A minibinder against a CheX-like protein from Micrococcales

The surface that the binder covered was made of helices and their adjoining loops, with leucine and isoleucine side chains set among charged and polar groups. It belonged to a chemotaxis phosphatase CheX-like domain-containing protein from Micrococcales. Every structure and outcome here was computed, and none was measured.

The target sequence was: MPIAIPDPKPIKDLFESLLGRDVSMLPLDKPVVPTARRACCVGLYVDTDQNVKALVAADLPLAARAGAALGLVPKAGADTAIENDELPAALYDNFYEVMNIFSSLFNVGDPEDHLKLSQVFQPGMVIPTDAAKMLRGLGKRADFTLSVDGYGDGALGVVVPF

The starting binder, 86 residues in three helices, was: SLARALRRRVIAELERRADRISPEDRRAIVEKLRQSARKMAEARELIAEQAPGDPRRRRRLERRQDRLIAEPLADLLETVLELASQ

Backbone model:
Amino acid sequence: MPIAIPDPKPIKDLFESLLGRDVSMLPLDKPVVPTARRACCVGLYVDTDQNVKALVAADLPLAARAGAALGLVPKAGADTAIENDELPAALYDNFYEVMNIFSSLFNVGDPEDHLKLSQVFQPGMVIPTDAAKMLRGLGKRADFTLSVDGYGDGALGVVVPF
Amino acid sequence: SLARALRRRVIAELERRADRISPEDRRAIVEKLRQSARKMAEARELIAEQAPGDPRRRRRLERRQDRLIAEPLADLLETVLELASQ
Repeated sequence: MPIAIPDPKPIKDLFESLLGRDVSMLPLDKPVVPTARRACCVGLYVDTDQNVKALVAADLPLAARAGAALGLVPKAGADTAIENDELPAALYDNFYEVMNIFSSLFNVGDPEDHLKLSQVFQPGMVIPTDAAKMLRGLGKRADFTLSVDGYGDGALGVVVPF
Repeated sequence: SLARALRRRVIAELERRADRISPEDRRAIVEKLRQSARKMAEARELIAEQAPGDPRRRRRLERRQDRLIAEPLADLLETVLELASQ
């Protein structure tokens, strides 16, 4: 079964509910893709047969800021991670939880088609070739800027197969 | 929703009282907030399964799930307020 990209409002509502603060979202016309100069977390969502059916990419600012907000880490802690171009384990673990809960946005139909978060690649890790191809153009996508009140901006990309 | 409002309030009170709550208690409170977030995600999936295309049933299930999630959050808020008021 093909997986639909979630509508923006459910995504916004999920982040606001999870982080307990206002989140604004705007469409972004540039894909969120990890490069040598742009660190991203990438989550792989798999079906029961372990086939990748969705990807979620978050740039380092989003991962750090949402991770800090979830754990009630001060803004300065997220800013330090962004300045160092490195996601500390505590912020990574928090953002992993965000990505895990994000799976619910794909799981609106039959339970047999539900996806599970399989892995979140830390910024700088090598992504499997098939996932990298999806991120770079072999999938449907929607990208957004998210602004987390009290913390700042970041970017989110959601990709599903054609 | 009551659960969403209570969750926001717990977070706000915890942030306002950050220097009056021990790091150990803060970690325990944050873990309970994560548990409530998992329950909210589970509720969303349950409602999608049980009330497809039925707005009245969907609203009934949403209210039931909201109450079930809100009750522990109300207890958690009380705990945060008590810890900070000592």

The binder's first helix lay along target residues 17 to 22 and reached target Leu72. Its second ran from that leucine past target Asn94, Glu97 and Ser104.

The first mutant was Met40Asn, and predicted binding deteriorated versus the starting design. The methionine, on the second helix, had only grazed target Ser17, yet with asparagine the binder could not be placed reliably. So faint a contact hardly explained the loss.

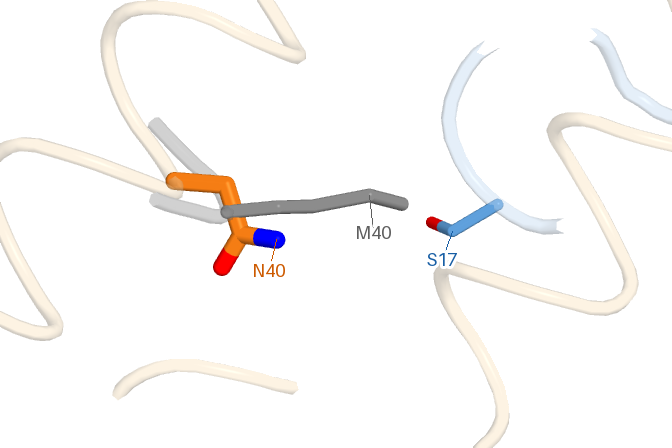
Met40Asn is shown beside target Ser17, with the old side chain gray, the new one orange and the target blue. Here and below, any dashes link polar atoms that lie close in one sampled model; the text follows the consensus of the predictions, so the two can differ.

The mutant combining Arg7Met, Glu15Ala, Ala41Ile and Glu49Gln was probably a weaker binder than the starting design. No dependable complex emerged. Binder Arg7 had hydrogen-bonded to the backbone of target Ser17 and Leu18, and binder Glu15 had formed a salt bridge with target Arg21. Methionine and alanine side chains could supply neither interaction, though no single replacement could be blamed.

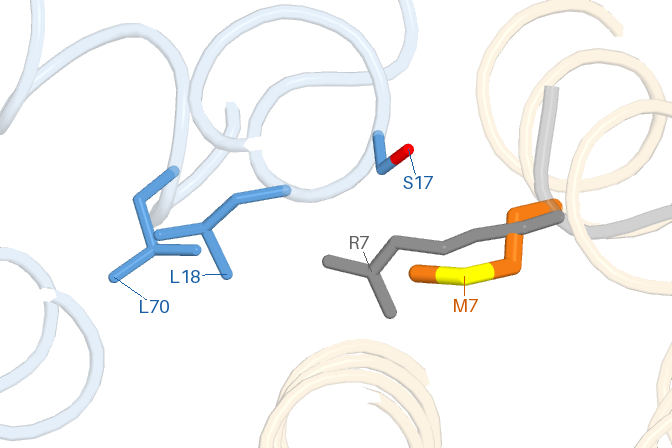
Arg7Met is overlaid on the earlier pose, near target Ser17, Leu18 and Leu70.

The Arg38Lys form was predicted to grip the target about as tightly. On the second helix, lysine preserved the salt bridge to target Glu97, suggesting that either positive side chain would serve, although binder Glu45 lost touch with target Asn107. The starting design stayed in place.

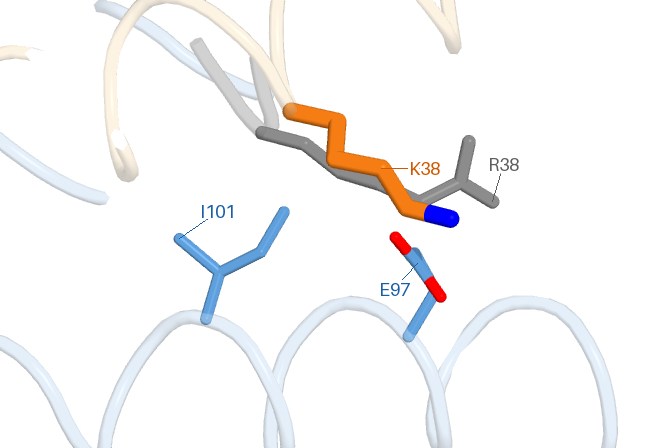
Arg38Lys appears with target Glu97 and Ile101.

With Ile11Val, Glu15Ile, Val30Ile and Ala41Ser together, computed binding deteriorated, and the binder's position became uncertain. Binder Ile11 and Glu15 had both rested against target Leu72. Trimming that cover and removing the charge opposite target Arg21 may have contributed.

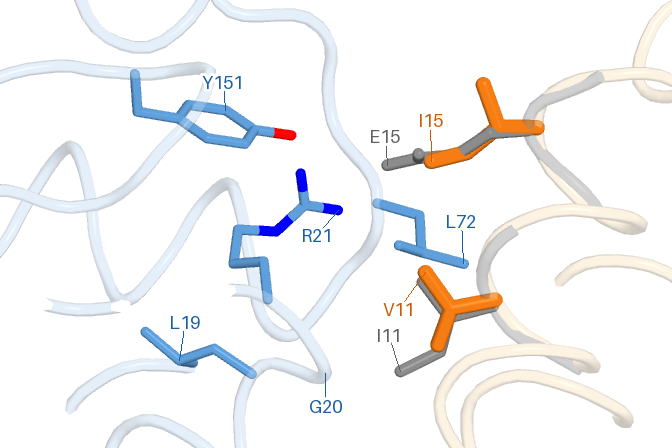
Ile11Val and Glu15Ile are overlaid on the earlier pose, near target Arg21, Leu72 and Tyr151.

The mutant carrying Arg4Lys, Lys39Asp, Glu45Gln and Gln50Val was probably the stronger binder. On the second helix, Gln45 kept the hydrogen bond to target Asn107 and added one to His114, while giving up contact with Ser104. Binder Arg34 gained a salt bridge to target Glu97. Lys4 only brushed the target, and positions 39 and 50 made no lasting contact. The credit could not be divided, and all four were carried forward in the best design so far.

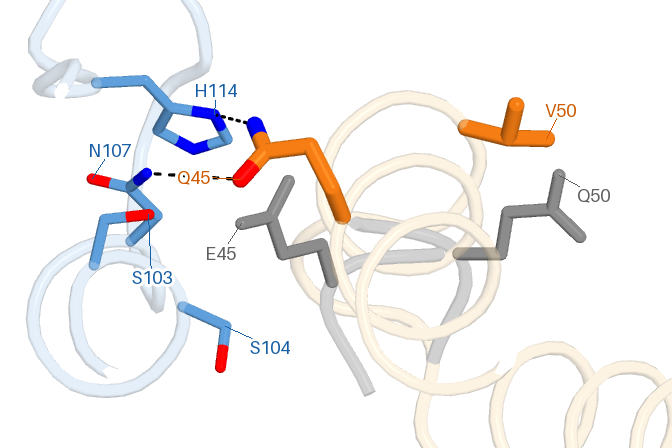
Glu45Gln and Gln50Val are shown with target Ser104, Asn107 and His114.

The Arg8Glu form was expected to grip far less tightly, and it yielded no trustworthy complex. This first-helix arginine had lain against target Gly20 and Arg21 and paired with Asp22. Reversing its charge presumably turned attraction into repulsion.

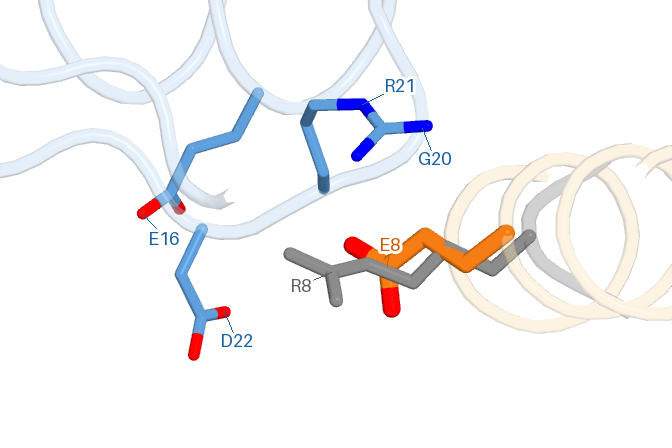
Arg8Glu appears with target Glu16, Gly20, Arg21 and Asp22.

With Ala41Leu, modelled binding held steady versus the best design so far. The second-helix alanine had touched target Ile101, whereas leucine met target Leu18, and binder Gln45 lost its bond to target His114. One nonpolar contact apparently substituted for another. Alanine was retained.

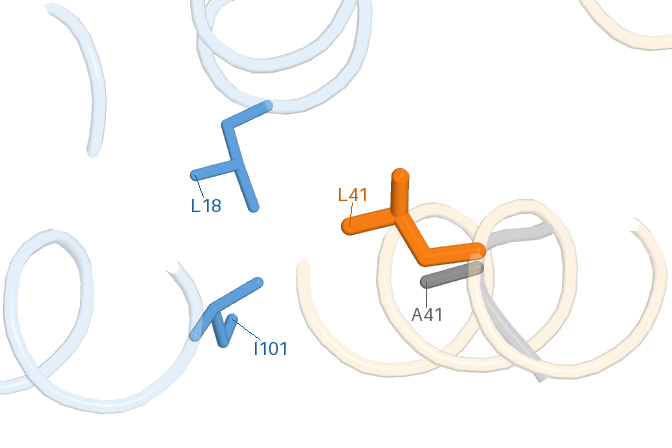
Ala41Leu is shown near target Leu18 and Ile101, with the old binder laid onto the new pose.

The mutant with Arg7Pro, Leu14Arg, Ala37Leu and Arg58Asn was probably a much weaker binder, and its placement was unresolved. Proline could not reproduce the bonds from binder Arg7 to the target backbone and may have distorted the first helix. The other three positions had made only glancing contacts, but their effects were not separated.

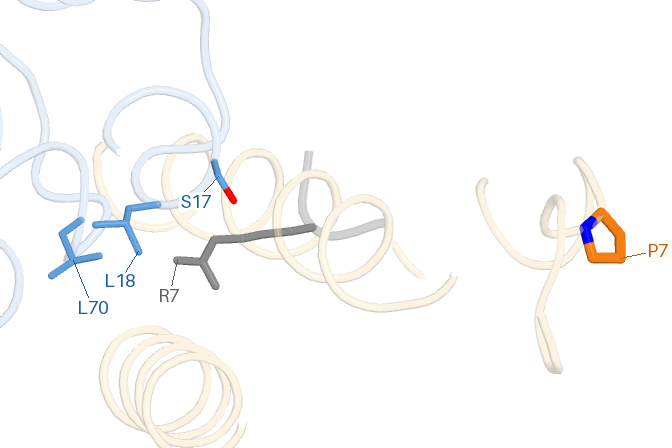
Arg7Pro is overlaid on the earlier pose, beside target Ser17, Leu18 and Leu70.

The Arg44Gln form was predicted to hold on about as tightly. The second-helix arginine had leaned on target Ser104, while glutamine found no stable partner, and binder Arg7 lost its bond to the backbone of target Leu18. Neither contact seemed essential in this design, which kept its arginine.

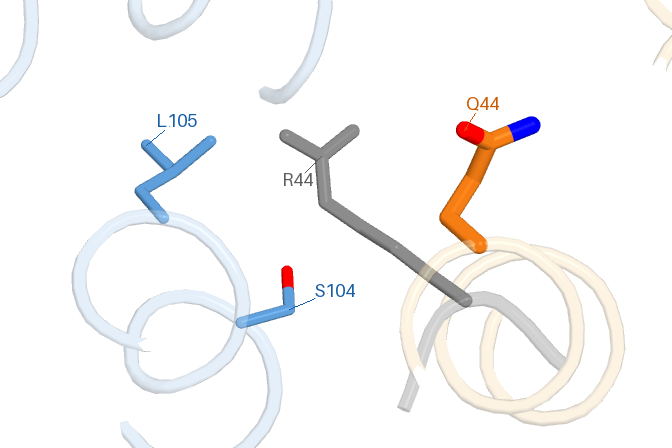
Arg44Gln appears with target Ser104 and Leu105.

With Ser1Thr, computed binding held steady. Neither residue, at the very start of the binder chain, engaged the target, and serine stayed.

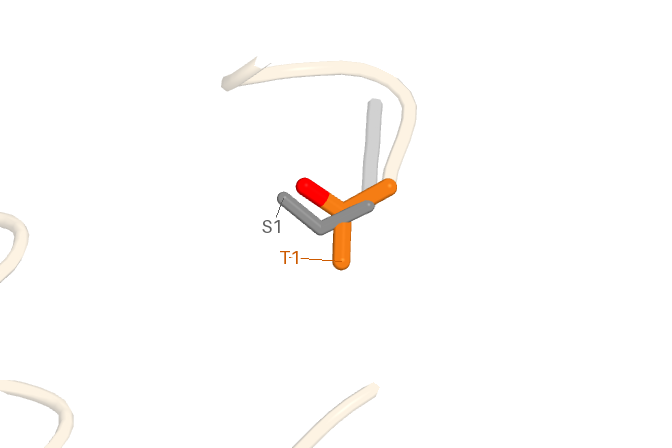
Ser1Thr is shown with no target residue close enough to draw.

Versus the best design so far, the Arg34Glu mutant was probably the weaker binder by far. No convincing bound arrangement was found. From the second helix, Arg34 had hydrogen-bonded to target Asn94 and paired with Glu97, so glutamate likely brought a negative charge into already acidic surroundings.

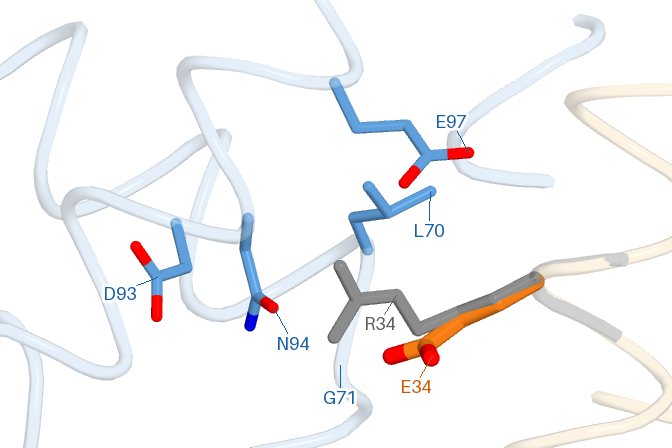
Arg34Glu is overlaid on the earlier pose, near target Leu70, Asp93, Asn94 and Glu97.

The Ser85Ala form was predicted to grip more tightly and was carried forward. This third-helix position had no sustained target contact before or after. Elsewhere, binder Arg34 settled against target Leu70, and binder Gln45 lost its bond to target His114. Alanine's preference for helices may have steadied the fold, but the contacts gave no clear explanation.

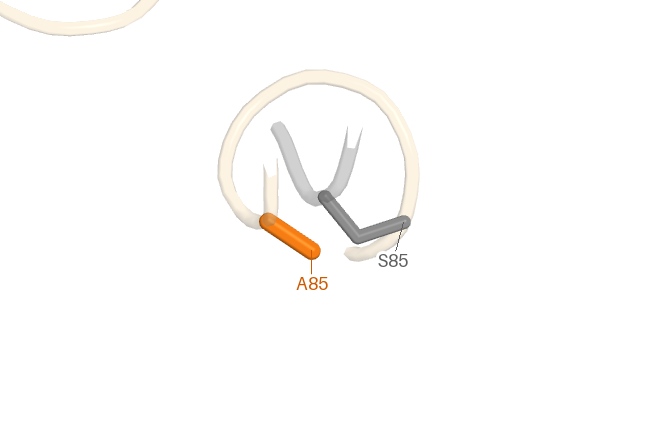
Ser85Ala is shown without any nearby target residue.

With Arg34Leu, predicted binding improved greatly, giving a new best design so far. Leucine kept the contact with target Leu70 but gave up the hydrogen bond to Asn94 and the salt bridge to Glu97. Binder Arg38 lost its own bridge to that glutamate too. A plausible reading was that leucine against leucine suited this spot better than a charge partly withdrawn from water. Arginine could offset that cost through its polar partners, whereas glutamate would have added repulsion.

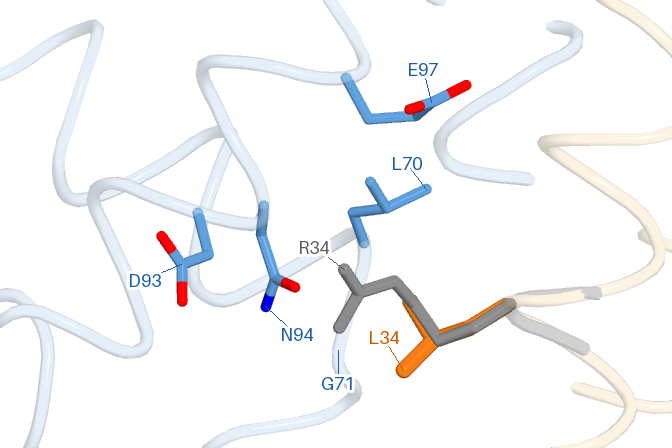
Arg34Leu appears with target Leu70, Asp93, Asn94 and Glu97.

The mutant combining Lys4Arg, Leu33Lys, Met40Asn and Pro52Glu was probably a far weaker binder, with no reliable position on the target. Binder Lys4 and Met40 had both rested on target Ser17, and binder Leu33 had skimmed target Leu72. Disturbing either area could have mattered.

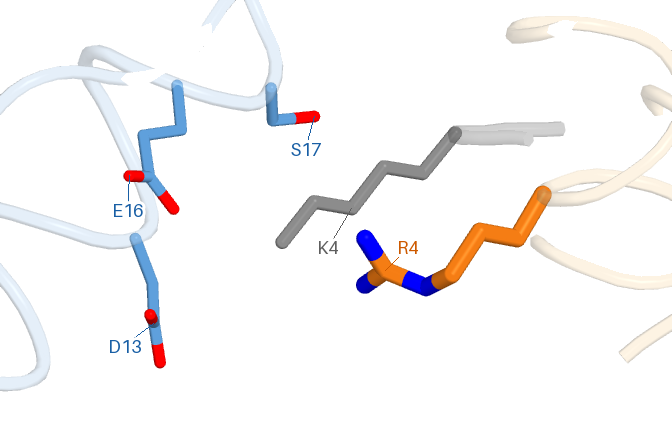
Lys4Arg is overlaid on the earlier pose, near target Asp13, Glu16 and Ser17.

The form with Lys4Arg alone was expected to grip much less tightly. On the first helix, lysine had lain against target Ser17, while arginine instead made a salt bridge with target Glu16. The slimmer lysine tip may have fitted better, although the contacts did not account for so large a loss.

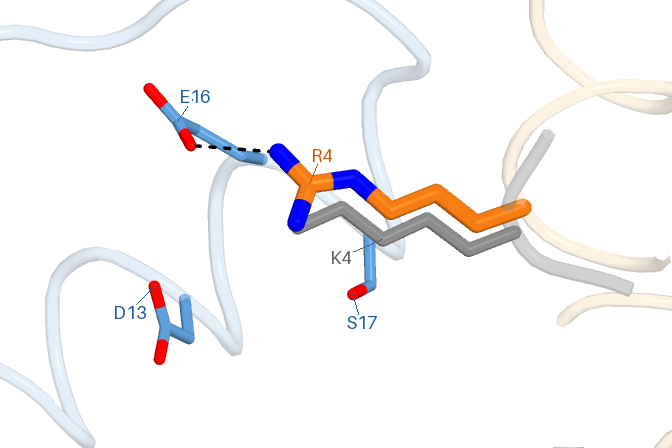
Lys4Arg is shown with target Asp13, Glu16 and Ser17.

With Leu83Ile, modelled binding deteriorated. Neither side chain engaged the target from this third-helix site, so the interface offered no explanation. Isoleucine, which branches close to the backbone, may have suited the helix less well.

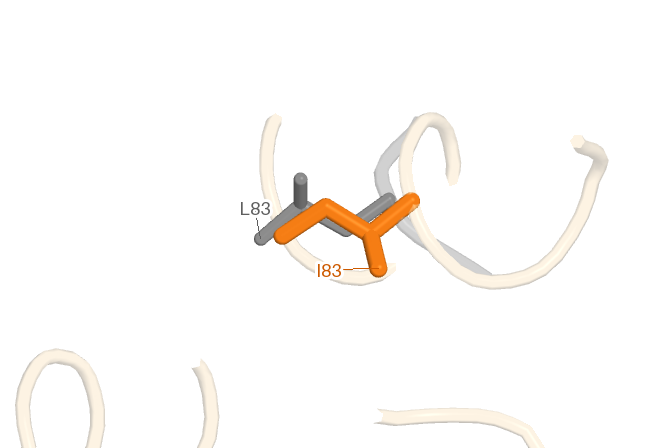
Leu83Ile appears with no target residue in range.

Versus the best design so far, the single mutant Met40Asn was probably much the weaker binder. Asparagine lost methionine's contact with target Ser17. Binder Ile11 also came away from target Leu72, and binder Arg44 lost its contact with target Leu14 and its hydrogen bond to Ser104. New contacts from binder Leu14, Arg38 and Gln45 to target Leu72, Glu97 and His114, respectively, did not compensate. As asparagine had also hurt the starting design, the long nonpolar methionine seemed to help seat the helices.

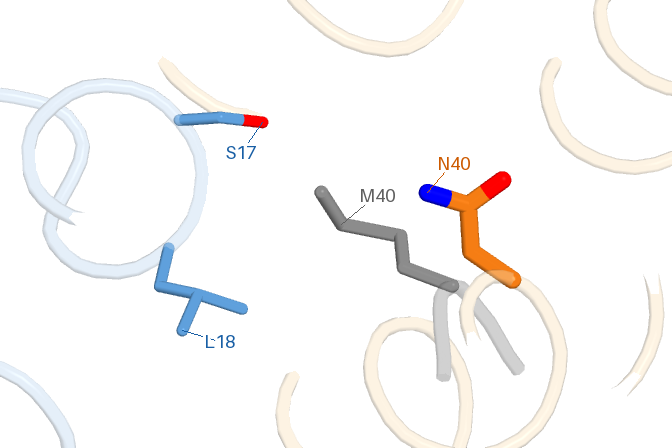
Met40Asn is shown with target Ser17 and Leu18.

The form carrying Lys4Glu, Ile11Leu, Glu15His and Arg44Ala was predicted to grip far less tightly, and no credible complex was obtained. The old residues had engaged target Ser17, Leu72, Arg21 and Ser104, respectively. Losing the salt bridge to Arg21 and placing an acid near target Glu16 were both possible causes.

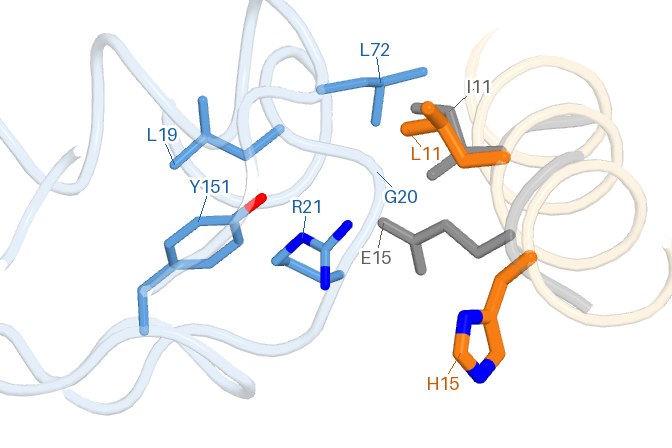
Glu15His and Ile11Leu are overlaid on the earlier pose, near target Arg21, Leu72 and Tyr151.

The best design overall carried Arg4Lys, Arg34Leu, Lys39Asp, Glu45Gln, Gln50Val and Ser85Ala. It was predicted to bind far better than the start, with a confidently modelled interface.

Its sequence was: SLAKALRRRVIAELERRADRISPEDRRAIVEKLLQSARDMAEARQLIAEVAPGDPRRRRRLERRQDRLIAEPLADLLETVLELAAQ

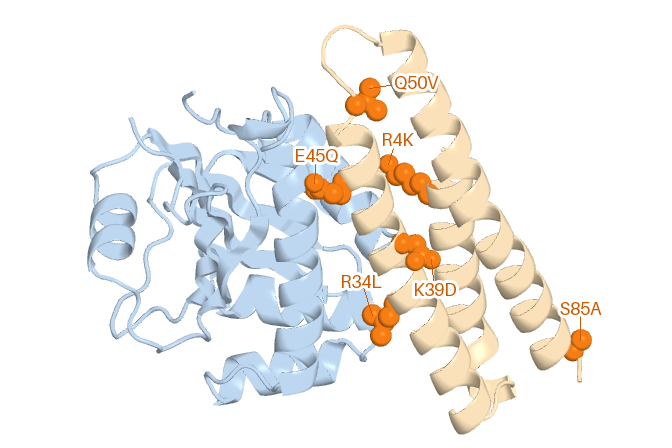
The final complex is shown with the target pale blue, the binder pale orange and the changed side chains as orange spheres.

On the binder's first helix, the predictions favored lysine at position 4 against target Ser17 and arginine at 8 opposite target Asp22. Binder Arg7 on the target backbone, Ile11 on target Leu72 and Glu15 opposite target Arg21 also looked worth keeping, though they were only replaced in groups. On the second helix, the predictions favored nonpolar side chains at two sites: leucine at 34 against target Leu70 and methionine at 40 against target Ser17. Positions 38, 41 and 44 were more forgiving, accepting lysine, leucine and glutamine in earlier designs.

The choices to avoid, by these predictions, were glutamate at binder position 8 or 34, asparagine at 40 and arginine at 4. Even away from the interface, Leu83 and Ala85 were preferred. Salt bridges alone were a poor guide, since predicted binding rose sharply when those to target Glu97 were lost and fell sharply when one to target Glu16 was gained.